# Fitting a helical minibinder to ribosomal protein bL21

A binder for this site on bL21, a protein of the bacterial large ribosomal subunit, faced a problem of mixed chemistry. Hydrophobic side chains on the target's strands lay beside charged groups and polar loops, so a helical partner had to cover greasy surface without stranding groups that needed water or a hydrogen bond.

Target sequence: MYAIVDVGGKQYKVEEEQIIYVEKVKSVEAGDEITLDKVLFLKTDENSKVGTPYVDGAKVVAEVVEHGKDRKVQIVKFEGRKNYRRKKGHRQPYTALKVKEIQG

Starting minibinder: DPVYYEAAELLEEIKENQNISSEKARNAQKLFDYDVRKFEEEFKRAKSPEERAKVRRKARSNFIYLVEIFLALLEEAEQ

Structure prediction before any mutation:
């Protein structure tokens, strides 16, 4: 069972007991419980529900694990030398969410 | 963008699949249209090359999940 959810305009695939890394959600702190109600798609073993754009009655309950900046975003850069093909990580602010329950 | 065209092709397969209900096919079309409209609106509001690049990256990421959704519907229909 998994869902596709919209968080801050970006979509993420989520499964129960998974930790996902989303763009930083400024209004919450570690330990907080949040509900993600913009569920675009819900897949069970036997069936699926497609949102228009959101699946009515579907929710994802998550716990905020942490905020951080240590997620790399790979960017191809010129270094002024032979290393122009080397991908260089760029830190992005993120919020780690532990998916507790997918309802729907 | 190659991901956009892949999503469009999969959507046509969904609409032609007799094992996928008309309701699911219609909802898939609406979800595709939602992602397209969201990209167009955000792209129109973008004021700089950097903002346009961010909008394109976000849209591409969202279309990748749309492809995954459409593949899941087609896989479900084969069972």
């Amino acid at each position: 069972m998994y869902a596709i959810v919209d968080v801050g305009g970006k979509q993420y695939k989520v499964e129960e007991e998974q930790i996902i890394y989303v763009e930083k959600v400024k209004s919450v702190e570690a330990g907080d419980e949040i509900t993600l109600d913009k569920v675009l798609f819900l897949k069970t073993d036997e069936n699926s529900k497609v949102g228009t754009p959101y699946v009515d009655g579907a929710k994802v309950v998550a716990e905020v694990v942490e905020h951080g900046k240590d997620r790399k975003v790979q960017i191809v850069k010129f270094e002024g030398r032979k290393n122009y093909r080397r991908k260089k990580g760029h830190r992005q602010p993120y919020t780690a969410l532990k998916v507790k329950e997918i309802q729907g | 963008d190659p991901v956009y065209y892949e999503a469009a092709e999969l959507l046509e397969e969904i609409k032609e699949n007799q094992n996928i209900s008309s309701e699911k096919a219609r909802n898939a079309q609406k979800l595709f249209d939602y992602d397209v409209r969201k990209f167009e609106e955000e792209f129109k509001r973008a004021k700089s090359p950097e903002e346009r690049a961010k909008v394109r990256r976000k849209a591409r990421s969202n279309f990748i999940y749309l492809v995954e959704i459409f593949l899941a519907l087609l896989e479900e229909a084969e069972q």

The binder addressed the site with its second and third helices. Every structure and binding effect described here was computed, and none was measured. Each round made substitutions in the running best and compared the result with it.

## Along the third helix and its neighbor

The first round made E68I, replacing a binder glutamate that lay against target Lys13 and formed a salt bridge with it. Predicted affinity hardly moved, and the starting design remained the running best. Ile68 only grazed target Tyr2 and Ile4. The salt bridge therefore seemed to be worth little, perhaps because water competes well for exposed charges.

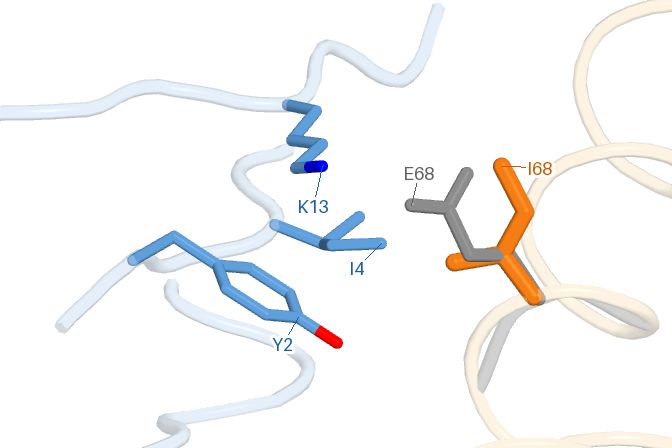
E68I beside target Tyr2, Ile4 and Lys13, with the old side chain gray, the new one orange and target residues blue. Each close-up shows one of several predicted models, with close polar atoms joined by dashes; only those that persist from model to model count as bonds in the text.

L73A shortened a leucine that rested on target Val50. The modelled interaction got weaker, and the substitution was dropped. Ala73 made no lasting contact, and binder Glu76 lost its salt bridge to target Lys43. A methyl group was probably too short to cover this hydrophobic spot.

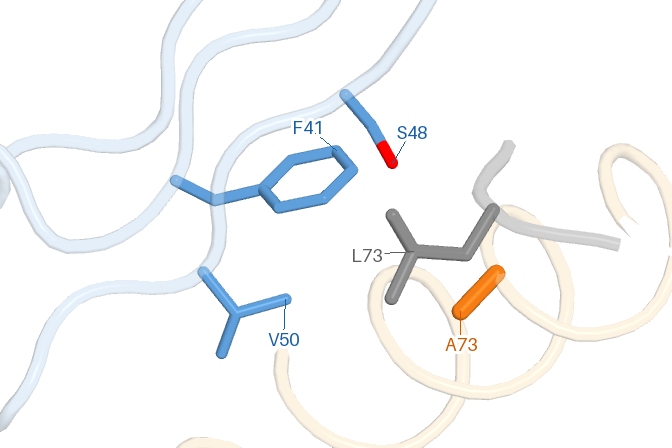
L73A with target Phe41, Ser48 and Val50.

Next came Y34V, K58A and E76D together. Binder Tyr34 had touched target Pro53 and hydrogen-bonded to Tyr54, while binder Lys58 lay on target Lys10. Binder Glu76 had engaged target Lys43, Asn47 and Ser48. The predicted loss was large, leaving no reliable docked structure, and the set was discarded. Each substitution shortened a contacting side chain, but their shares of the loss could not be separated.

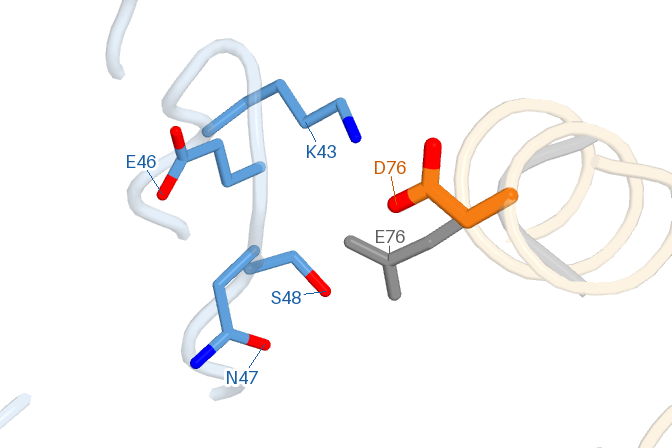
E76D, overlaid on the earlier pose, with target Lys43, Glu46, Asn47 and Ser48.

Y65L and I69Y changed the middle of the third helix. Binder Tyr65 had spread over target Ile4, Gln11, Tyr12 and Lys13, and binder Ile69 had met target Ile4 and Phe41. The calculation strongly disfavored the pair and could not place the binder with confidence. A tyrosine at 69 may have crowded the hydrophobic patch, though neither change was isolated. Both were abandoned.

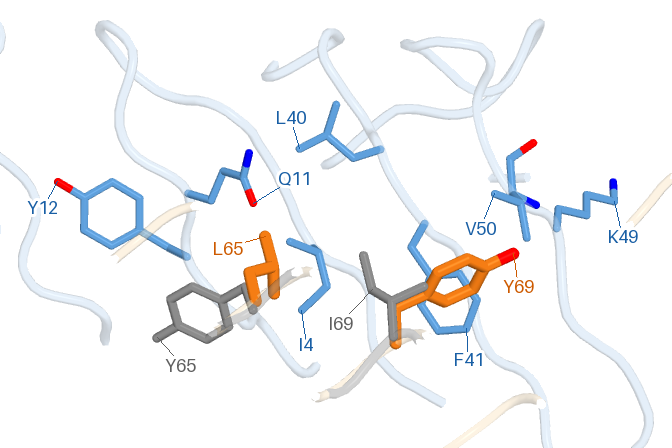
Y65L and I69Y, overlaid on the earlier pose, with target Ile4, Gln11, Tyr12, Leu40, Phe41 and Val50 among the residues drawn.

## The loop from target Asn47 to Thr52

N27D and A72Y altered an asparagine lying on target Val50 and Thr52 and an alanine lying on target Phe41. Predicted binding was weaker, so neither was kept. Asp27 retained the old contacts, while Tyr72 reached target Phe41, Lys43 and Ser48. Binder Glu76 lost its links to target Lys43, Asn47 and the Ser48 backbone. The ring may have displaced that glutamate, although the new charge at 27 could also have mattered.

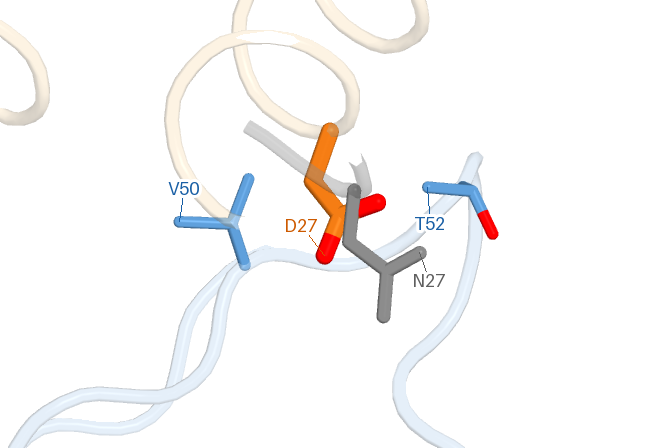
N27D with target Val50 and Thr52.

The following round combined N27P, at the same contact with target Val50 and Thr52, with E68I opposite target Lys13. Predicted affinity was essentially unchanged, and the running best stood. Pro27 touched both loop residues, Ile68 brushed target Tyr2, and binder Glu76 slipped off target Asn47. Position 27 apparently did not need its amide.

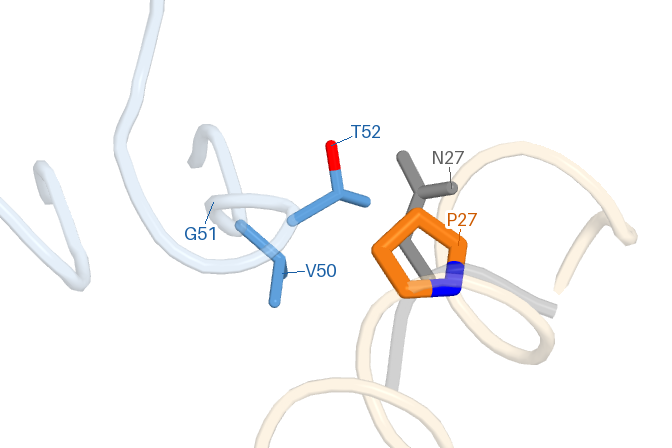
N27P with target Val50, Gly51 and Thr52.

K24S replaced a lysine that hydrogen-bonded to target Asn47 and Ser48, including the Ser48 backbone. Predicted affinity fell, and the lysine stayed. Ser24 had no persistent partner. Serine can also donate a hydrogen bond, but it probably lacked the reach to do so here.

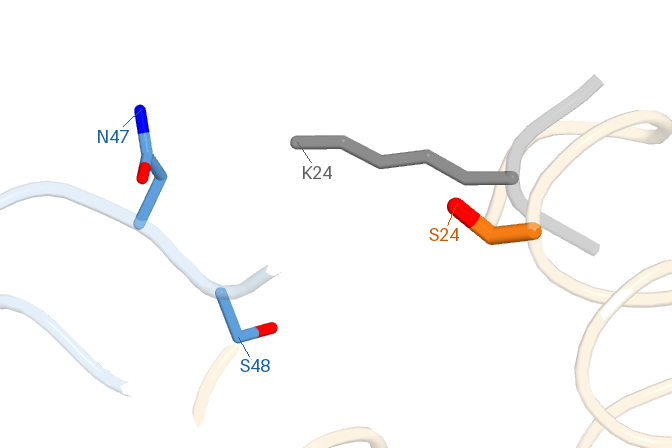
K24S with target Asn47 and Ser48.

## Over the strands and around their rim

Y65K exchanged the ring covering target Ile4, Gln11, Tyr12 and Lys13 for a flexible chain. The result was a large predicted gain, and this variant became the running best. Lys65 still touched target Ile4, Gln11 and Tyr12, but no longer Lys13, and binder Glu68 lost its contact and salt bridge with that target lysine. The contacts alone did not explain the gain. Possibly the slender hydrocarbon stem of lysine fitted where a rigid ring had been awkward.

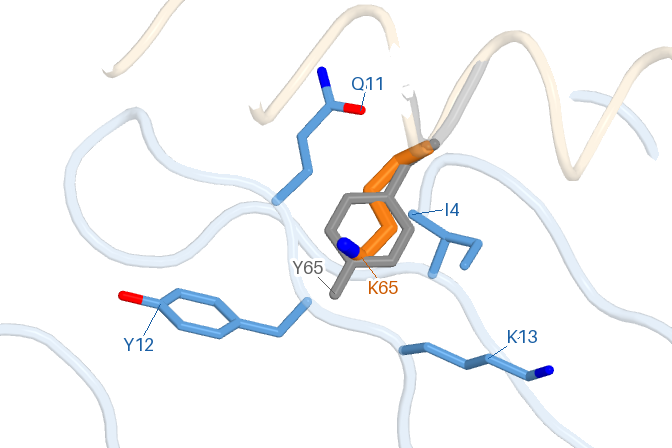
Y65K with target Ile4, Gln11, Tyr12 and Lys13.

D35N and K65L followed, changing an aspartate hydrogen-bonded to target Gln11 and the lysine lying across target Ile4, Gln11 and Tyr12. Predicted affinity rose, and both were carried forward. Asn35 and Leu65 preserved those contacts, and binder Glu68 regained its salt bridge to target Lys13. Removing charges from a partly buried surface may have lowered the cost of shedding water, but neither substitution could be credited alone. Since leucine was accepted here, suspicion for the earlier Y65L and I69Y loss shifted toward I69Y.

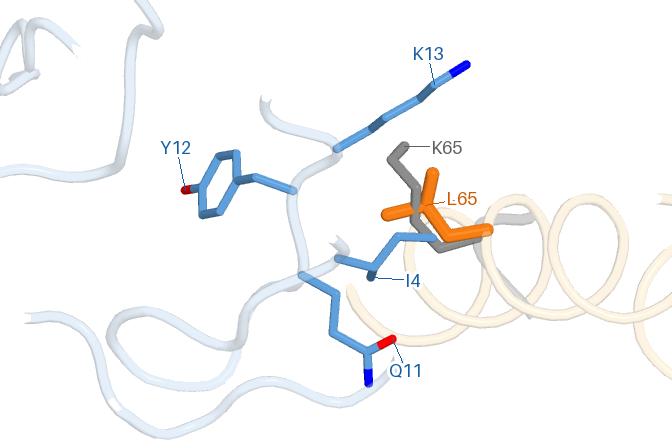
K65L with target Ile4, Gln11, Tyr12 and Lys13.

Y34F removed the hydroxyl from a ring that had rested on target Pro53 and, in the starting design, hydrogen-bonded to target Tyr54. The modelled interaction was about as strong as before, so tyrosine was retained. Phe34 touched target Leu40 and Pro53, suggesting that the ring mattered more than the hydroxyl.

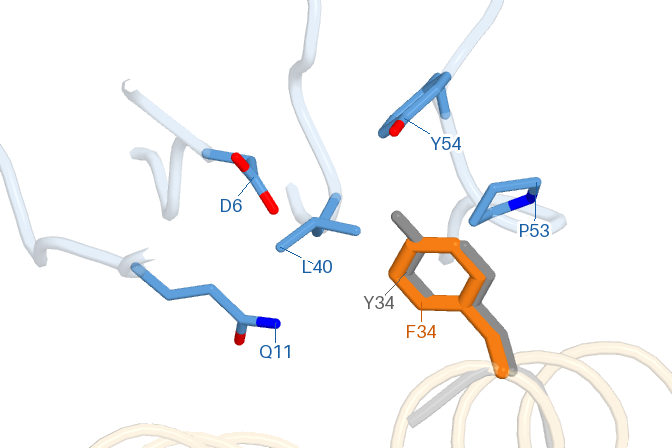
Y34F with target Asp6, Gln11, Leu40, Pro53 and Tyr54.

K30R, L31I and E68K were then tried together. Binder Lys30 had touched target Thr52, binder Leu31 had nestled among target Leu40, Val50 and Pro53, and binder Glu68 had paired with target Lys13. A predicted loss followed, and the set was dropped. Arg30 stayed on target Thr52, Ile31 traded target Val50 for Gly51, and Lys68 lost contact. New hydrogen bonds, from binder Asn27 to the target Val50 backbone and from binder Tyr34 to target Asp6, did not compensate. Repulsion from target Lys13 or a poorer fit of the branched isoleucine could have been responsible.

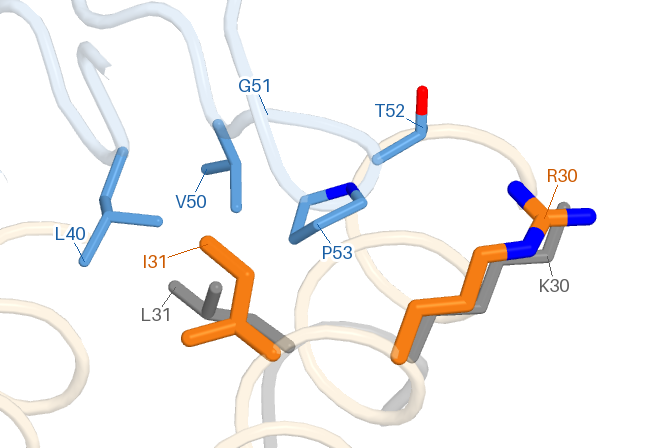
L31I and K30R with target Leu40, Val50, Gly51, Thr52 and Pro53.

L65F put a ring in place of the leucine on target Ile4, Gln11 and Tyr12. The calculation disfavored it, and leucine remained. Phe65 kept those contacts and added target Lys13, much like the original tyrosine. Both aromatic residues thus touched more of the target yet fared worse than leaner replacements, which pointed to shape as the deciding property.

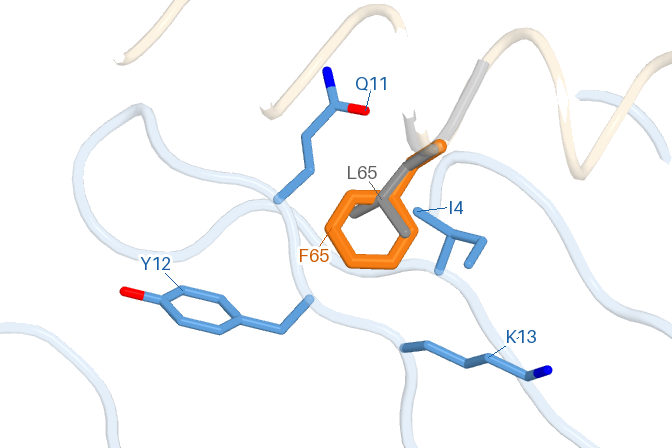
L65F with target Ile4, Gln11, Tyr12 and Lys13.

## Target Gly9 to Gln11 and the wider face

One round brought together K30T, P49R and N62H. Binder Lys30 had touched target Thr52, and binder Pro49 had no regular contact. Binder Asn62 had lain against target Gln11 and hydrogen-bonded to the backbone at Gly9 and Gln11. Predicted binding was stronger, and all three substitutions entered the running best.

Thr30 stayed on target Thr52, and Arg49 remained out of contact. His62 lay on target Lys10 and Gln11, hydrogen-bonding to both the backbone and side chain of Gln11. Binder Lys58 gained a bond to the target Gly9 backbone, and binder Ala72 met target Lys43. Meanwhile, binder Lys38 lost its packing on target Gly9, binder Leu65 left target Tyr12, and binder Glu76 lost its salt bridge. Histidine's flat, polar ring offered a plausible explanation for the gain, but it was not tested alone.

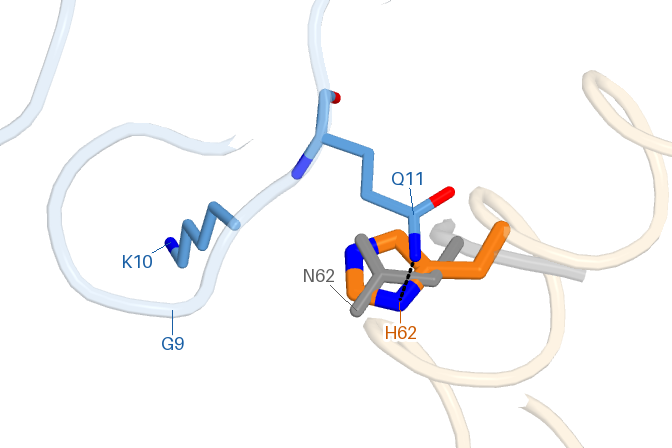
N62H with target Gly9, Lys10 and Gln11.

K58P replaced the lysine that touched target Lys10 and bonded to the target Gly9 backbone. Predicted affinity held level, and the substitution was not adopted. Pro58 kept only the Lys10 contact, binder His62 lost its bond to the target Gln11 side chain, and binder Glu76 settled against target Ser48. Neither lost hydrogen bond appeared essential.

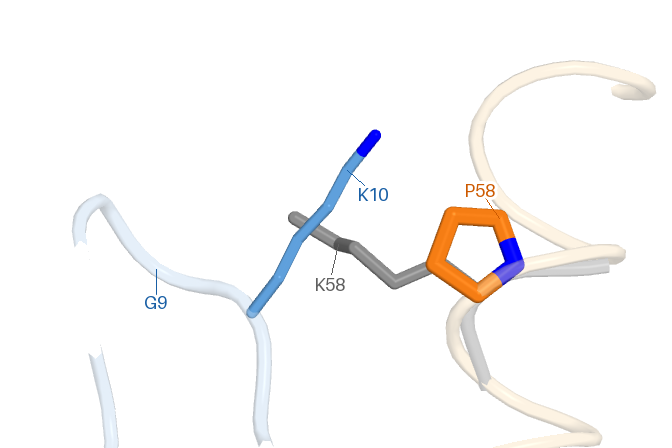
K58P with target Gly9 and Lys10.

A28E, K38R and E76Q spanned both helices. Binder Ala28 had skimmed target Val50, binder Lys38 had bonded to the target Gly9 backbone, and binder Glu76 had touched target Asn47 and bonded to Ser48. Predicted affinity fell sharply, no dependable complex emerged, and the set was rejected. A carboxylate forced against target Val50 was one possible cause, as was disturbance of either polar contact.

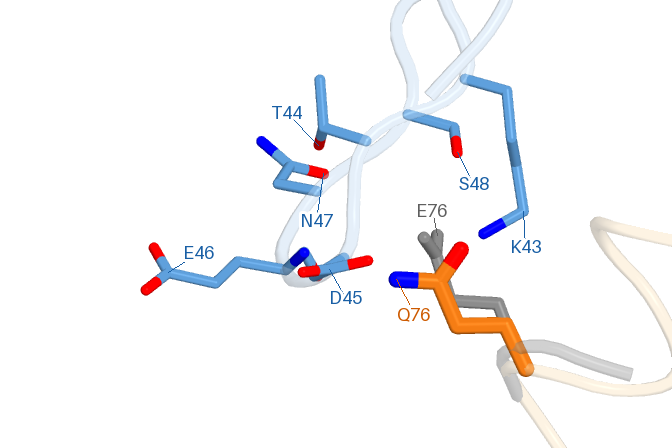
E76Q, overlaid on the earlier pose, with the target stretch from Lys43 to Ser48.

L31Y, L65I and I69H changed the hydrophobic center. Binder Leu31 had covered target Leu40, Val50 and Pro53, binder Leu65 had met target Ile4 and Gln11, and binder Ile69 had met target Ile4 and Phe41. The modelled interaction got much weaker, with the binder's placement uncertain, and nothing was kept. Rings bearing polar groups may have fitted poorly where compact aliphatic chains had sat, though no single culprit was established.

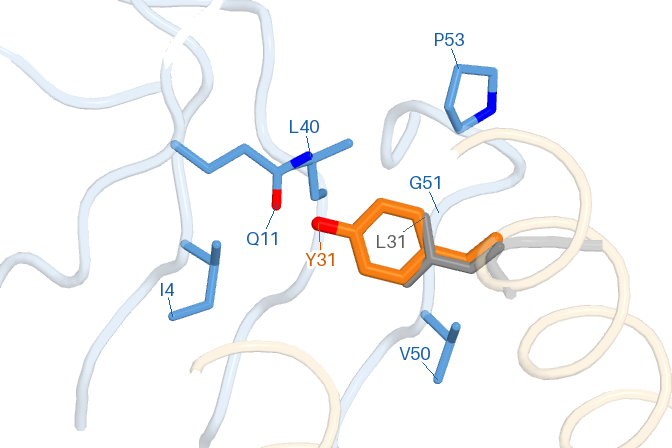
L31Y, overlaid on the earlier pose, with target Ile4, Gln11, Leu40, Val50, Gly51 and Pro53.

H62I, E68Q and L73N replaced the histidine on target Lys10 and Gln11, the glutamate paired with target Lys13, and the leucine on target Phe41 and Val50. This combination was heavily disfavored by the calculation, gave no trustworthy docking and was discarded. It put hydrocarbon against polar backbone at 62 and an amide against hydrophobic surface at 73, and either mismatch could have contributed.

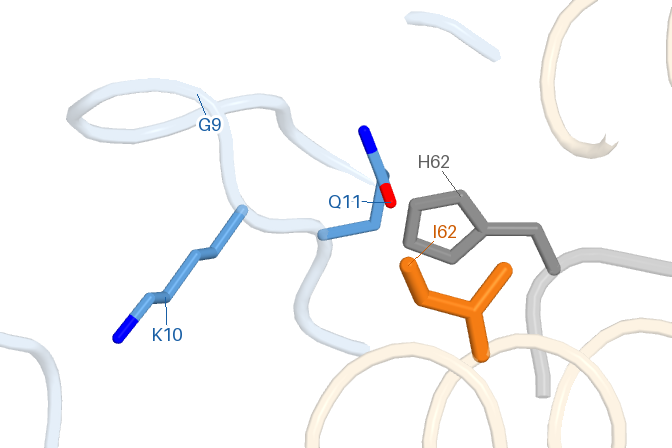
H62I with target Gly9, Lys10 and Gln11.

## What the site asks of a binder

The best design overall carried K30T, D35N, P49R, N62H and Y65L. Its predicted binding was far stronger than that of the starting design, and its interface was modelled with confidence.

Final minibinder: DPVYYEAAELLEEIKENQNISSEKARNAQTLFDYNVRKFEEEFKRAKSREERAKVRRKARSHFILLVEIFLALLEEAEQ

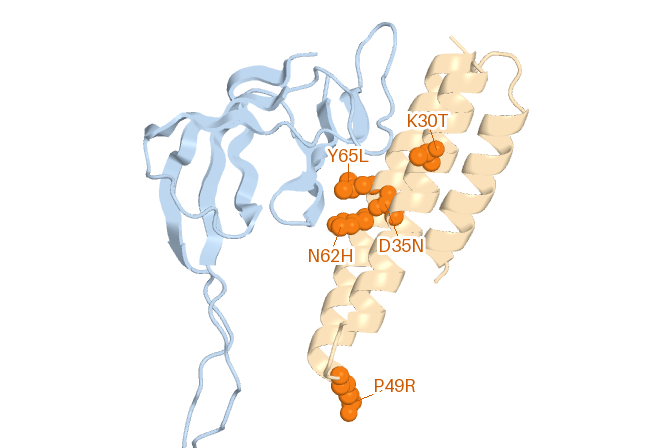
The final complex, with the target pale blue, the binder pale orange and side chains that differ from the start as orange spheres.

The predictions favored an aliphatic center, with binder Leu31, Ile69 and Leu73 covering target Ile4, Leu40, Phe41, Val50 and Pro53. At binder position 65 they favored a nonaromatic chain, leucine or lysine, over a ring. Either tyrosine or phenylalanine served at 34, beside target Pro53.

Around that center, the favored designs had polar side chains able to reach their partners. Binder Lys24 and Glu76 held the target loop at Asn47 and Ser48, while binder Asn35, Lys38 and His62 engaged target Gly9 to Gln11. Apart from Lys24, the evidence for these polar residues came from combined substitutions. Binder positions 27, 58 and 68 tolerated some change, and the salt bridge to target Lys13 looked dispensable.

The calculations argued against shortening binder Lys24 or Leu73 and against an aromatic residue at 65. Less directly, they warned against bulky rings at 31, 69 and 72, polar groups on the hydrophobic patch, and a positive charge at 68. Throughout, a good fit in shape and polarity appeared to count for more than additional contacts.